The surface that this nanobody covers on 50S ribosomal protein L14e is made of a short strand, a helix carrying several acidic side chains, and neighbouring loops.

Target sequence: MMDVGRVCTKIAGRDAGKKCVITEIIDDKYVMVDGECRARRVNINHLEPLDLVLKVNKSMSKEDIISAMKEAGLKLKERKRNQKELKQNKK

Starting nanobody: QVQLVETGGGLVQPGGSLKLSCAASGSAVSSYVTGWYRQAPGKQRELVATMFRSGNTYSEDSVKGRFTISRDNAKNTVYLQMNSLKPEDTAVYYCNAGPITRYSPDYWGQGTQVTVSS

Here is the predicted structure of the unmutated complex.
């Protein structure tokens, strides 16, 4: 069953093998995910659910979702920030 | 096992402030993901804020900028500083501790009433 907080492995596309978390149920076929992948709508047939459900919701940012995944013990690669964004955020 | 006791609730006018405390005993509070939830009459309990073991925090959009979760490991206590209170913040506030996952039961306090009324 696909439910909010479910950790999944993407099984198709360029993100195949990456871990993500369901943040919102859209309908019978589509969910919103975030995590190692970009936040996006995904067909449930492209996800393999794991036996791991996290305390997350749709209001959480990618940073919040990654924090929850790391807290659960998942080993993730952090996405490097754009150098331009880093310079703008230095103050 | 950890026991949690909330204090600091009360009656306050709109725009006012309260600071809730969650005193933990039995185990170090820093060993848990901790948080605050609230439940208004007739509504489901909802997450307010989370303190990860690392010290990173998360707050729901409805309270972001107004509520701040914090932790004092020496006092084994988690806090919720509540500013700019609104009538819709009226609820019983619960402290929670446990893993970030849902496969184990969490520990809960008994709750403290917060009422925001003119």
């Amino acid at each position: 069953m696909m439910d909010v907080g479910r950790v999944c492995t993407k099984i198709a596309g360029r993100d195949a093998g990456k871990k993500c978390v369901i943040t919102e149920i859209i309908d019978d076929k589509y969910v919103m995910v975030d995590g190692e992948c970009r936040a996006r709508r995904v067909n449930i047939n492209h996800l393999e659910p794991l036996d791991l459900v996290l305390k997350v919701n749709k209001s959480m940012s990618k940073e919040d979702i990654i924090s929850a995944m790391k807290e659960a013990g998942l080993k993730l690669k952090e996405r490097k920030r754009n150098q331009k964004e880093l310079k703008q955020n230095k103050k | 096992q950890v026991q949690l006791v909330e204090t600091g609730g009360g009656l306050v006018q709109p725009g006012g402030s309260l600071k809730l405390s969650c005193a933990a005993s039995g185990s170090a509070v820093s060993s848990y993901v901790t948080g605050w939830y609230r439940q208004a009459p007739g509504k489901q309990r909802e997450l307010v804020a989370t303190m990860f073991r690392s010290g990173n925090t998360y707050s729901e959009d409805s309270v972001k900028g107004r509520f701040t979760i914090s932790r004092d490991n020496a006092k084994n206590t988690v806090y919720l500083q509540m500013n700019s209170l609104k009538p819709e913040d009226t609820a019983v506030y619960y402290c929670n501790a446990g893993p970030i996952t849902r496969y184990s039961p969490d520990y809960w306090g008994q709750g403290t009433q917060v009422t925001v009324s003119s």

In the starting model, the binder's CDR3 forms backbone hydrogen bonds with target V53 and K55 and reaches across to the helix, while CDR2 lies against target M60, D64, S67, A68 and E71. All structures and changes in binding described here are computed predictions, with nothing measured at the bench. Each mutant is built on, and compared with, the best design so far, called the working design. Mutations are always in the binder.

Y58P replaces a CDR2 tyrosine that rests against target M60 and D64. The mutation is predicted to be damaging. No reliable placement emerges for this mutant, but proline probably both gives up the ring's packing and restricts the local backbone.

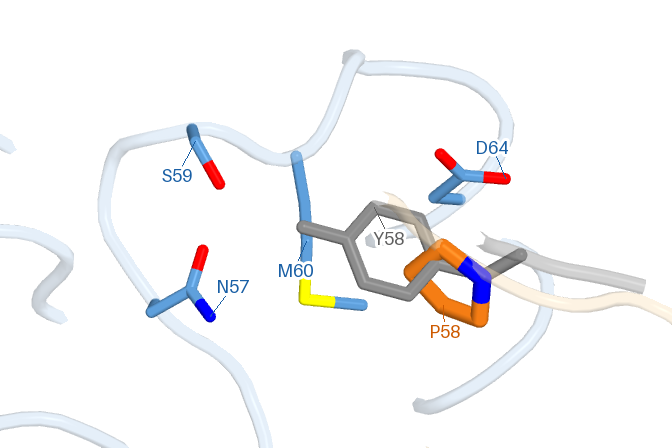
Y58P near target N57, S59, M60 and D64, with the old side chain gray, the new one orange and target residues blue. In every panel, a dashed line is a polar contact in that particular model; a bond that most other predictions lack is treated as absent in the text.

N96H and R102Q change CDR3 together. Binder N96 has no steady partner, whereas R102 lies against target V53 and K55 and hydrogen-bonds to the backbone of V4, V53 and L54. The pair is predicted to be severely damaging, and the complex becomes uncertain. Losing the positive charge at 102 may matter, though the two effects cannot be separated.

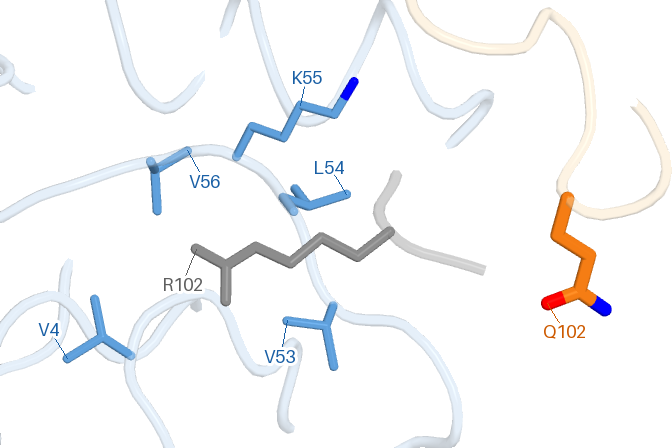
R102Q laid onto the earlier design's pose, beside target V4 and V53 to V56.

F52W enlarges a CDR2 ring that sits on S67, A68 and E71 of the target helix. This is predicted to be damaging. The new contacts cannot be read with confidence; tryptophan may simply be too bulky for the space against the helix.

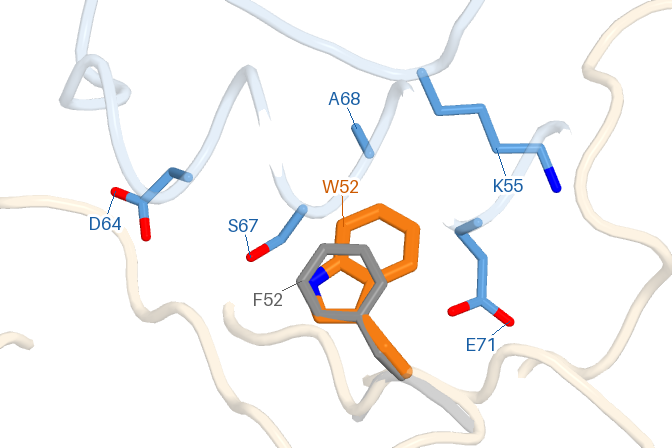
F52W laid onto the earlier design's pose, near target S67, A68 and E71.

D106E lengthens the CDR3 acid that forms a salt bridge with target K55. It is predicted to be advantageous and enters the working design. The bridge persists, binder N56 gains a hydrogen bond to target S67, and binder Y103 trades contact with target L52 for a hydrogen bond to D3. The extra methylene plausibly keeps the charges paired while letting the binder settle differently.

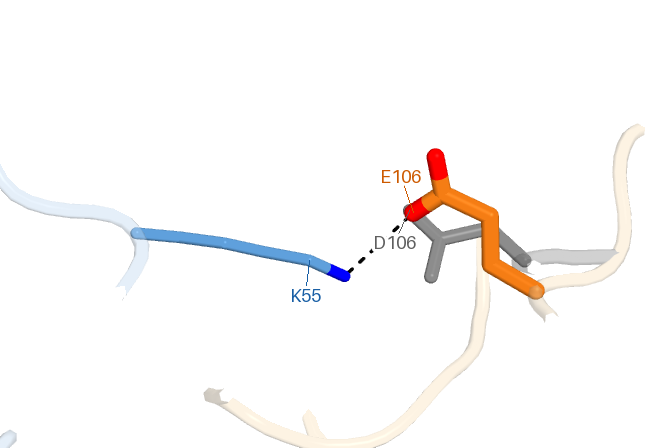
D106E and target K55, with the old binder laid onto the new pose.

F52L puts an aliphatic side chain in place of the ring on target S67, A68 and E71. The change is predicted to be tolerated, with no clear gain, so F52 stays. Leucine reaches S67 and E71 but misses A68. Binder R53 and S54 lose their backbone hydrogen bonds to target E71, while binder E60 gains a bond to target S59, which may compensate. A moderately sized hydrophobic residue seems sufficient here.

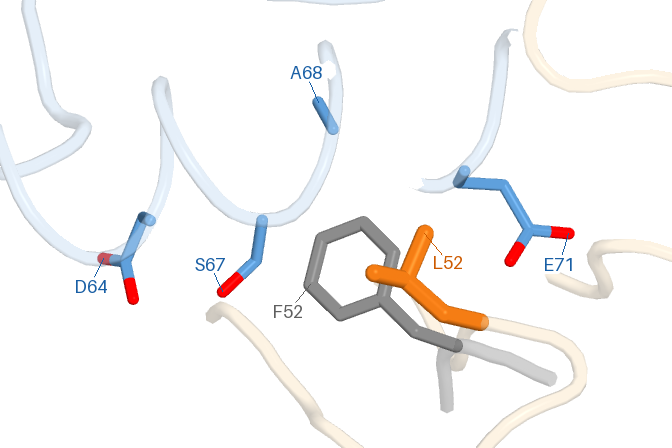
F52L beside target D64, S67, A68 and E71.

N96Q extends a CDR3 residue that only grazes target K55. The mutation is predicted to be damaging. Glutamine makes equally little contact, so the local picture does not explain the result, although binder S54 does lose its backbone hydrogen bond to target E71.

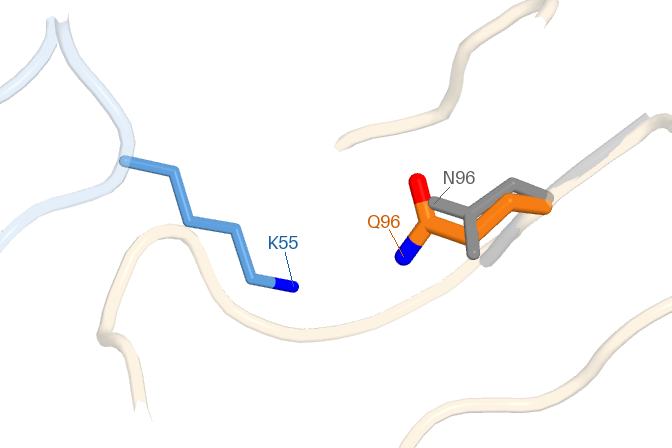
N96Q near target K55.

Y103N removes a CDR3 ring that leans on target V53 and hydrogen-bonds to D3. The swap is predicted to be damaging. Asparagine finds no lasting partner, presumably because it is too short to span the gap that tyrosine crosses.

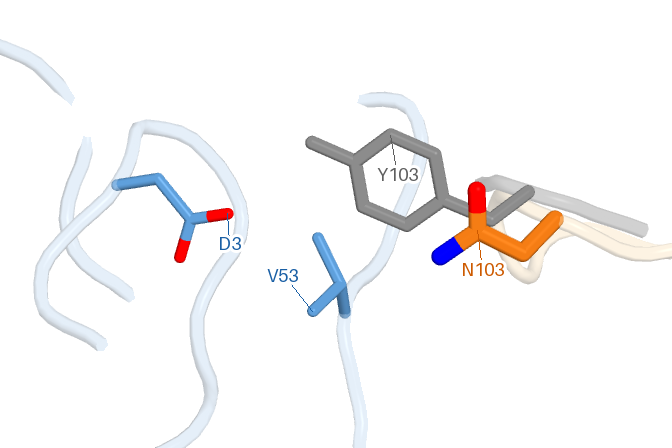
Y103N with target D3 and V53.

Y58H and R102K alter CDR2 and CDR3 at once. The tyrosine covers target M60 and D64; the arginine now lies against target V53 and K55 and bonds to the backbone of V53, L54 and V56. Together the mutations are predicted to be advantageous, and both are carried forward. H58 keeps the packing, extends it to target S59 and hydrogen-bonds to D64, while binder E60 also bonds to S59. K102 retains the backbone pairing with target V53, lies along V53 to K55 and bonds to the backbone of V4. A polar ring likely suits the acidic D64, and lysine preserves a long, positive side chain, but neither can be credited alone.

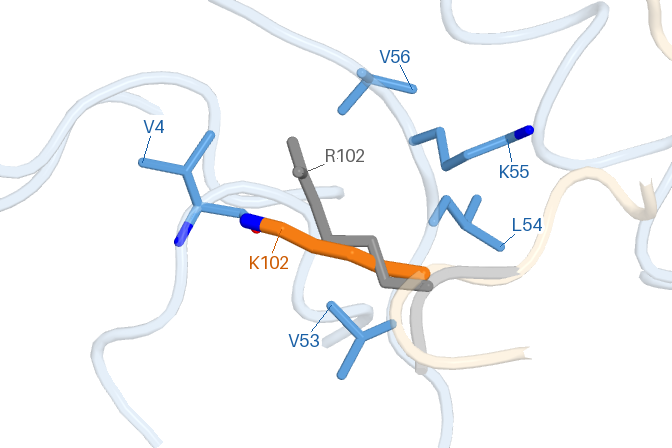
R102K beside target V4 and V53 to V56.

H58Y restores tyrosine where histidine touches target S59, M60 and D64. It comes with I100Y in CDR3, where isoleucine pairs its backbone with target K55 and nestles against A68, E71 and A72. This combination is predicted to be strongly damaging, leaving no trustworthy model of the complex. Since earlier designs accommodate Y58, crowding by the ring at 100 is the likelier cause, though it is not tested alone.

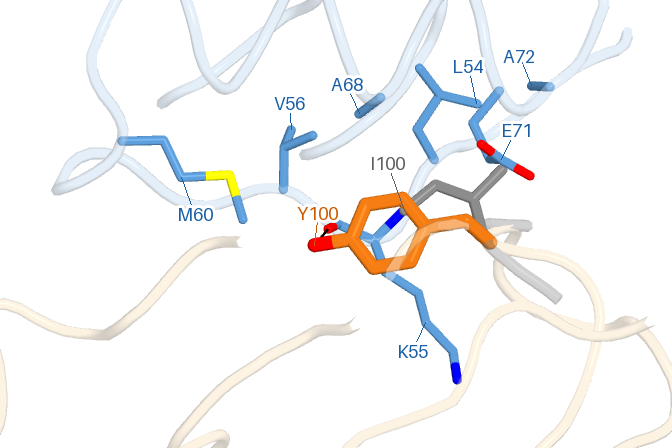
I100Y among target L54, K55, A68, E71 and A72.

N56Y replaces a CDR2 asparagine whose contact is a hydrogen bond to target S67. Predicted to be advantageous, it joins the working design. Tyrosine spreads over target E63, D64 and S67 and hydrogen-bonds to both the side chain and backbone of D64. The gain probably comes from covering more of the helix with a ring that also offers a hydroxyl to this polar surface.

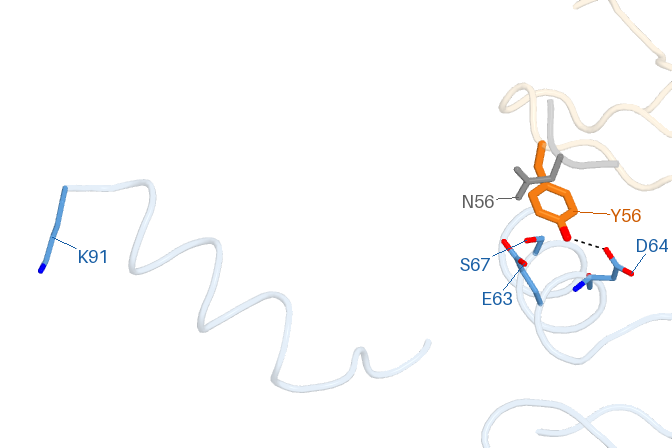
N56Y near target E63, D64 and S67.

I100P changes the isoleucine that links the backbone of target K55 to A68, E71 and A72 on the helix. Proline is predicted to be highly damaging. It still touches E71 and A72 but loses A68 and the bond to K55. Proline has no backbone NH to donate, which likely accounts for the broken pairing.

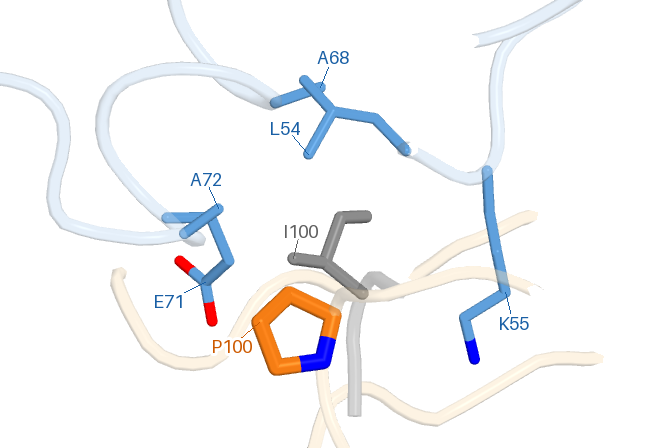
I100P with target K55, A68, E71 and A72.

H58R replaces the histidine that contacts target M60 and bonds to D64, while I100L reshapes the residue touching target K55, A68, E71 and A72. The two are predicted to be very damaging, and the binder can no longer be placed reliably. Arginine's length, leucine's shifted branch point or both could be responsible.

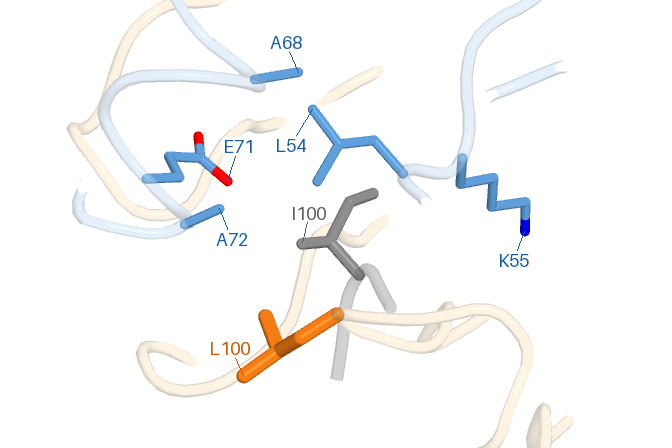
I100L near target L54, K55, A68, E71 and A72.

V33R puts a long, charged side chain in CDR1, where valine abuts target E71. It is predicted to be severely damaging, with no dependable pose to inspect. An arginine beside a glutamate looks attractive, but binder R53 already pairs with E71, and there may be no room for another large cation.

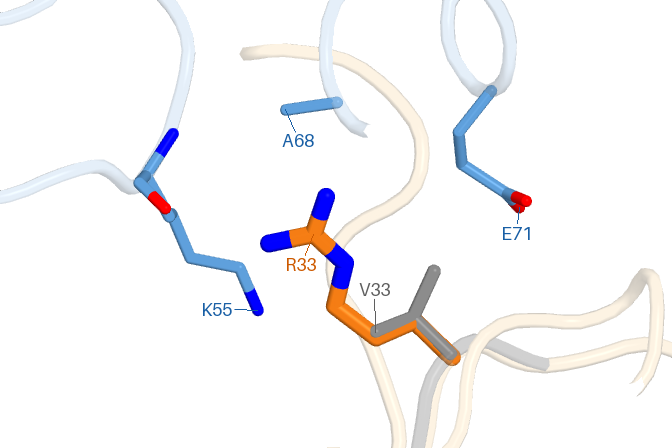
V33R laid onto the earlier design's pose, near target K55, A68 and E71.

R53M removes that CDR2 arginine, which engages target E71 through packing, hydrogen bonds and a salt bridge. The mutation is predicted to be damaging. Methionine keeps the packing and its own backbone's hydrogen bond, but loses the salt bridge and the bond to E71's backbone, probably the main cost. Binder S54 gains a backbone bond to E71, while binder V33 and K102 lose their packing against target E71 and K55, respectively.

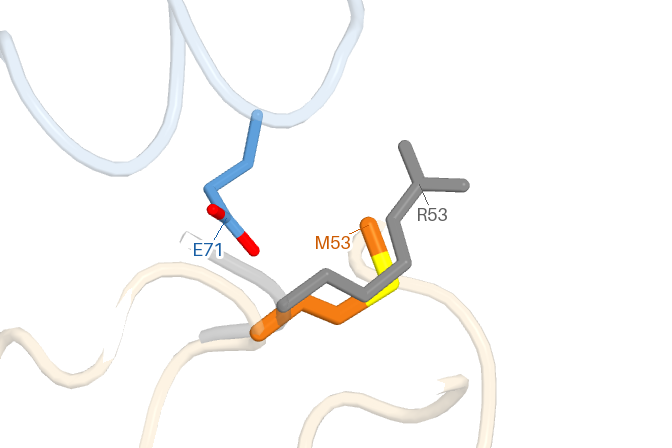
R53M and target E71.

I100N makes the side chain facing target A68, E71 and A72 polar. This is predicted to be damaging. The backbone pairing with target K55 survives but the helix contacts vanish, suggesting that the alanines need a nonpolar partner. Target K55 also gains a hydrogen bond from binder Y37 and loses contacts with binder P99 and K102.

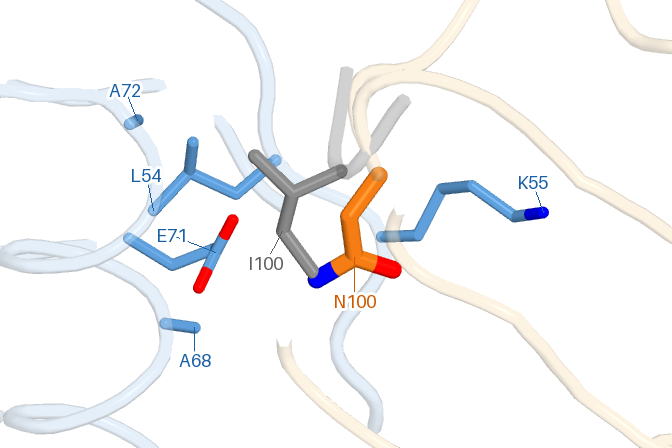
I100N beside target K55, A68, E71 and A72.

I100W swaps the same isoleucine, set between target K55 and the helix, for the largest aromatic residue. Tryptophan is predicted to be strongly damaging. It packs and hydrogen-bonds with K55 but leaves the helix, and binder Y37 again replaces P99 as a partner of K55. Hydrophobicity alone is apparently not enough: the side chain must also fit.

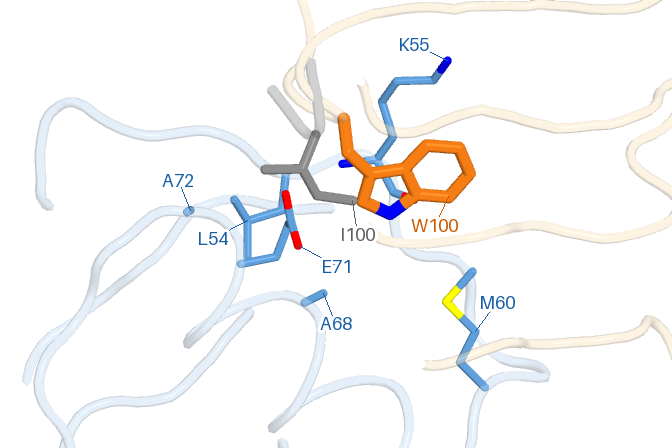
I100W among target K55, M60, A68, E71 and A72.

Y56K exchanges the ring covering target E63, D64 and S67 for a positive charge. The exchange is predicted to be damaging. Lysine touches E63 and forms a salt bridge with D64, but gives up S67 and the bond to D64's backbone. Broad packing with hydrogen bonds seems worth more here than a charge pair.

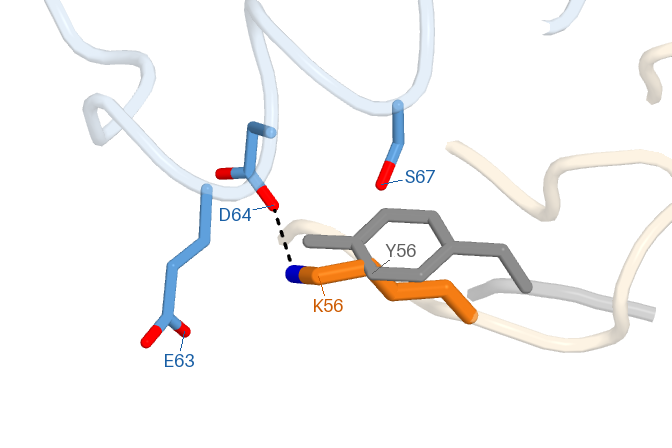
Y56K with target E63, D64 and S67.

I100L and Y103P both alter CDR3, where isoleucine contacts target K55, A68, E71 and A72 and tyrosine holds target D3 and V53. Jointly they are predicted to be highly damaging. Leucine keeps isoleucine's contacts and adds target L54, whereas proline makes no steady contact. Binder T101 picks up target L52, but binder V33 loses target E71 and K102 loses its bond to target V4. These changes point toward proline, although leucine is never tested alone and may contribute.

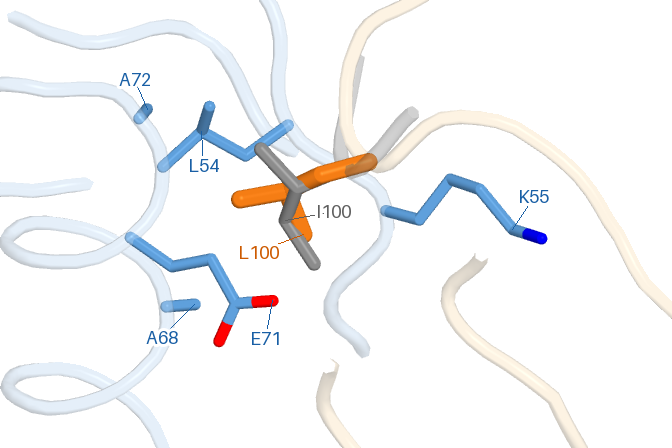
I100L beside target L54, K55, A68, E71 and A72.

The best design overall carries N56Y, Y58H, R102K and D106E. Its interface is modelled with confidence and predicted to be far better than that of the starting nanobody.

Final sequence: QVQLVETGGGLVQPGGSLKLSCAASGSAVSSYVTGWYRQAPGKQRELVATMFRSGYTHSEDSVKGRFTISRDNAKNTVYLQMNSLKPEDTAVYYCNAGPITKYSPEYWGQGTQVTVSS

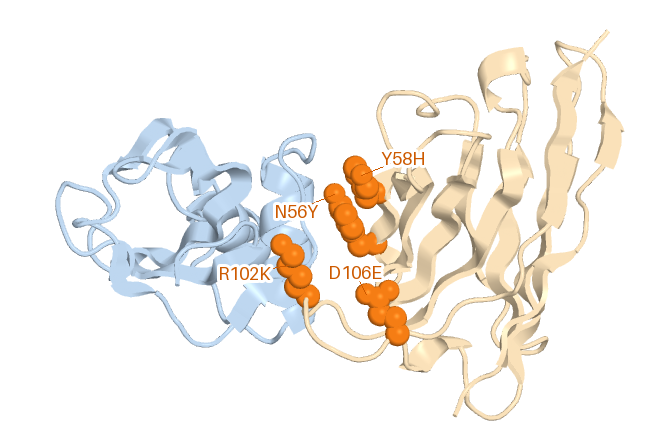
The final complex, with the target pale blue, the binder pale orange and side chains that differ from the start as orange spheres.

Against this target, the predictions favor a binder that holds the strand and the helix together. CDR3 pairs its backbone with target V53 and K55, while a compact, nonpolar isoleucine at 100 fits against target A68, E71 and A72. Around it, the favored residues are a long cation at 102, tyrosine at 103 to reach target D3, and glutamate rather than aspartate at 106 for target K55. Along the helix, the models prefer valine over arginine at 33, phenylalanine or leucine at 52, and arginine at 53 for target E71. Target D64 is best served by hydrogen-bonding rings: tyrosine at 56 and histidine at 58, the latter supported only alongside K102.

The predictions disfavor proline at 58 or 100, tryptophan at 52 or 100, asparagine at 100 or 103, and glutamine at 96. They also argue against adding positive charge merely because the helix is acidic, since a side chain that fits and covers the surface tends to fare better.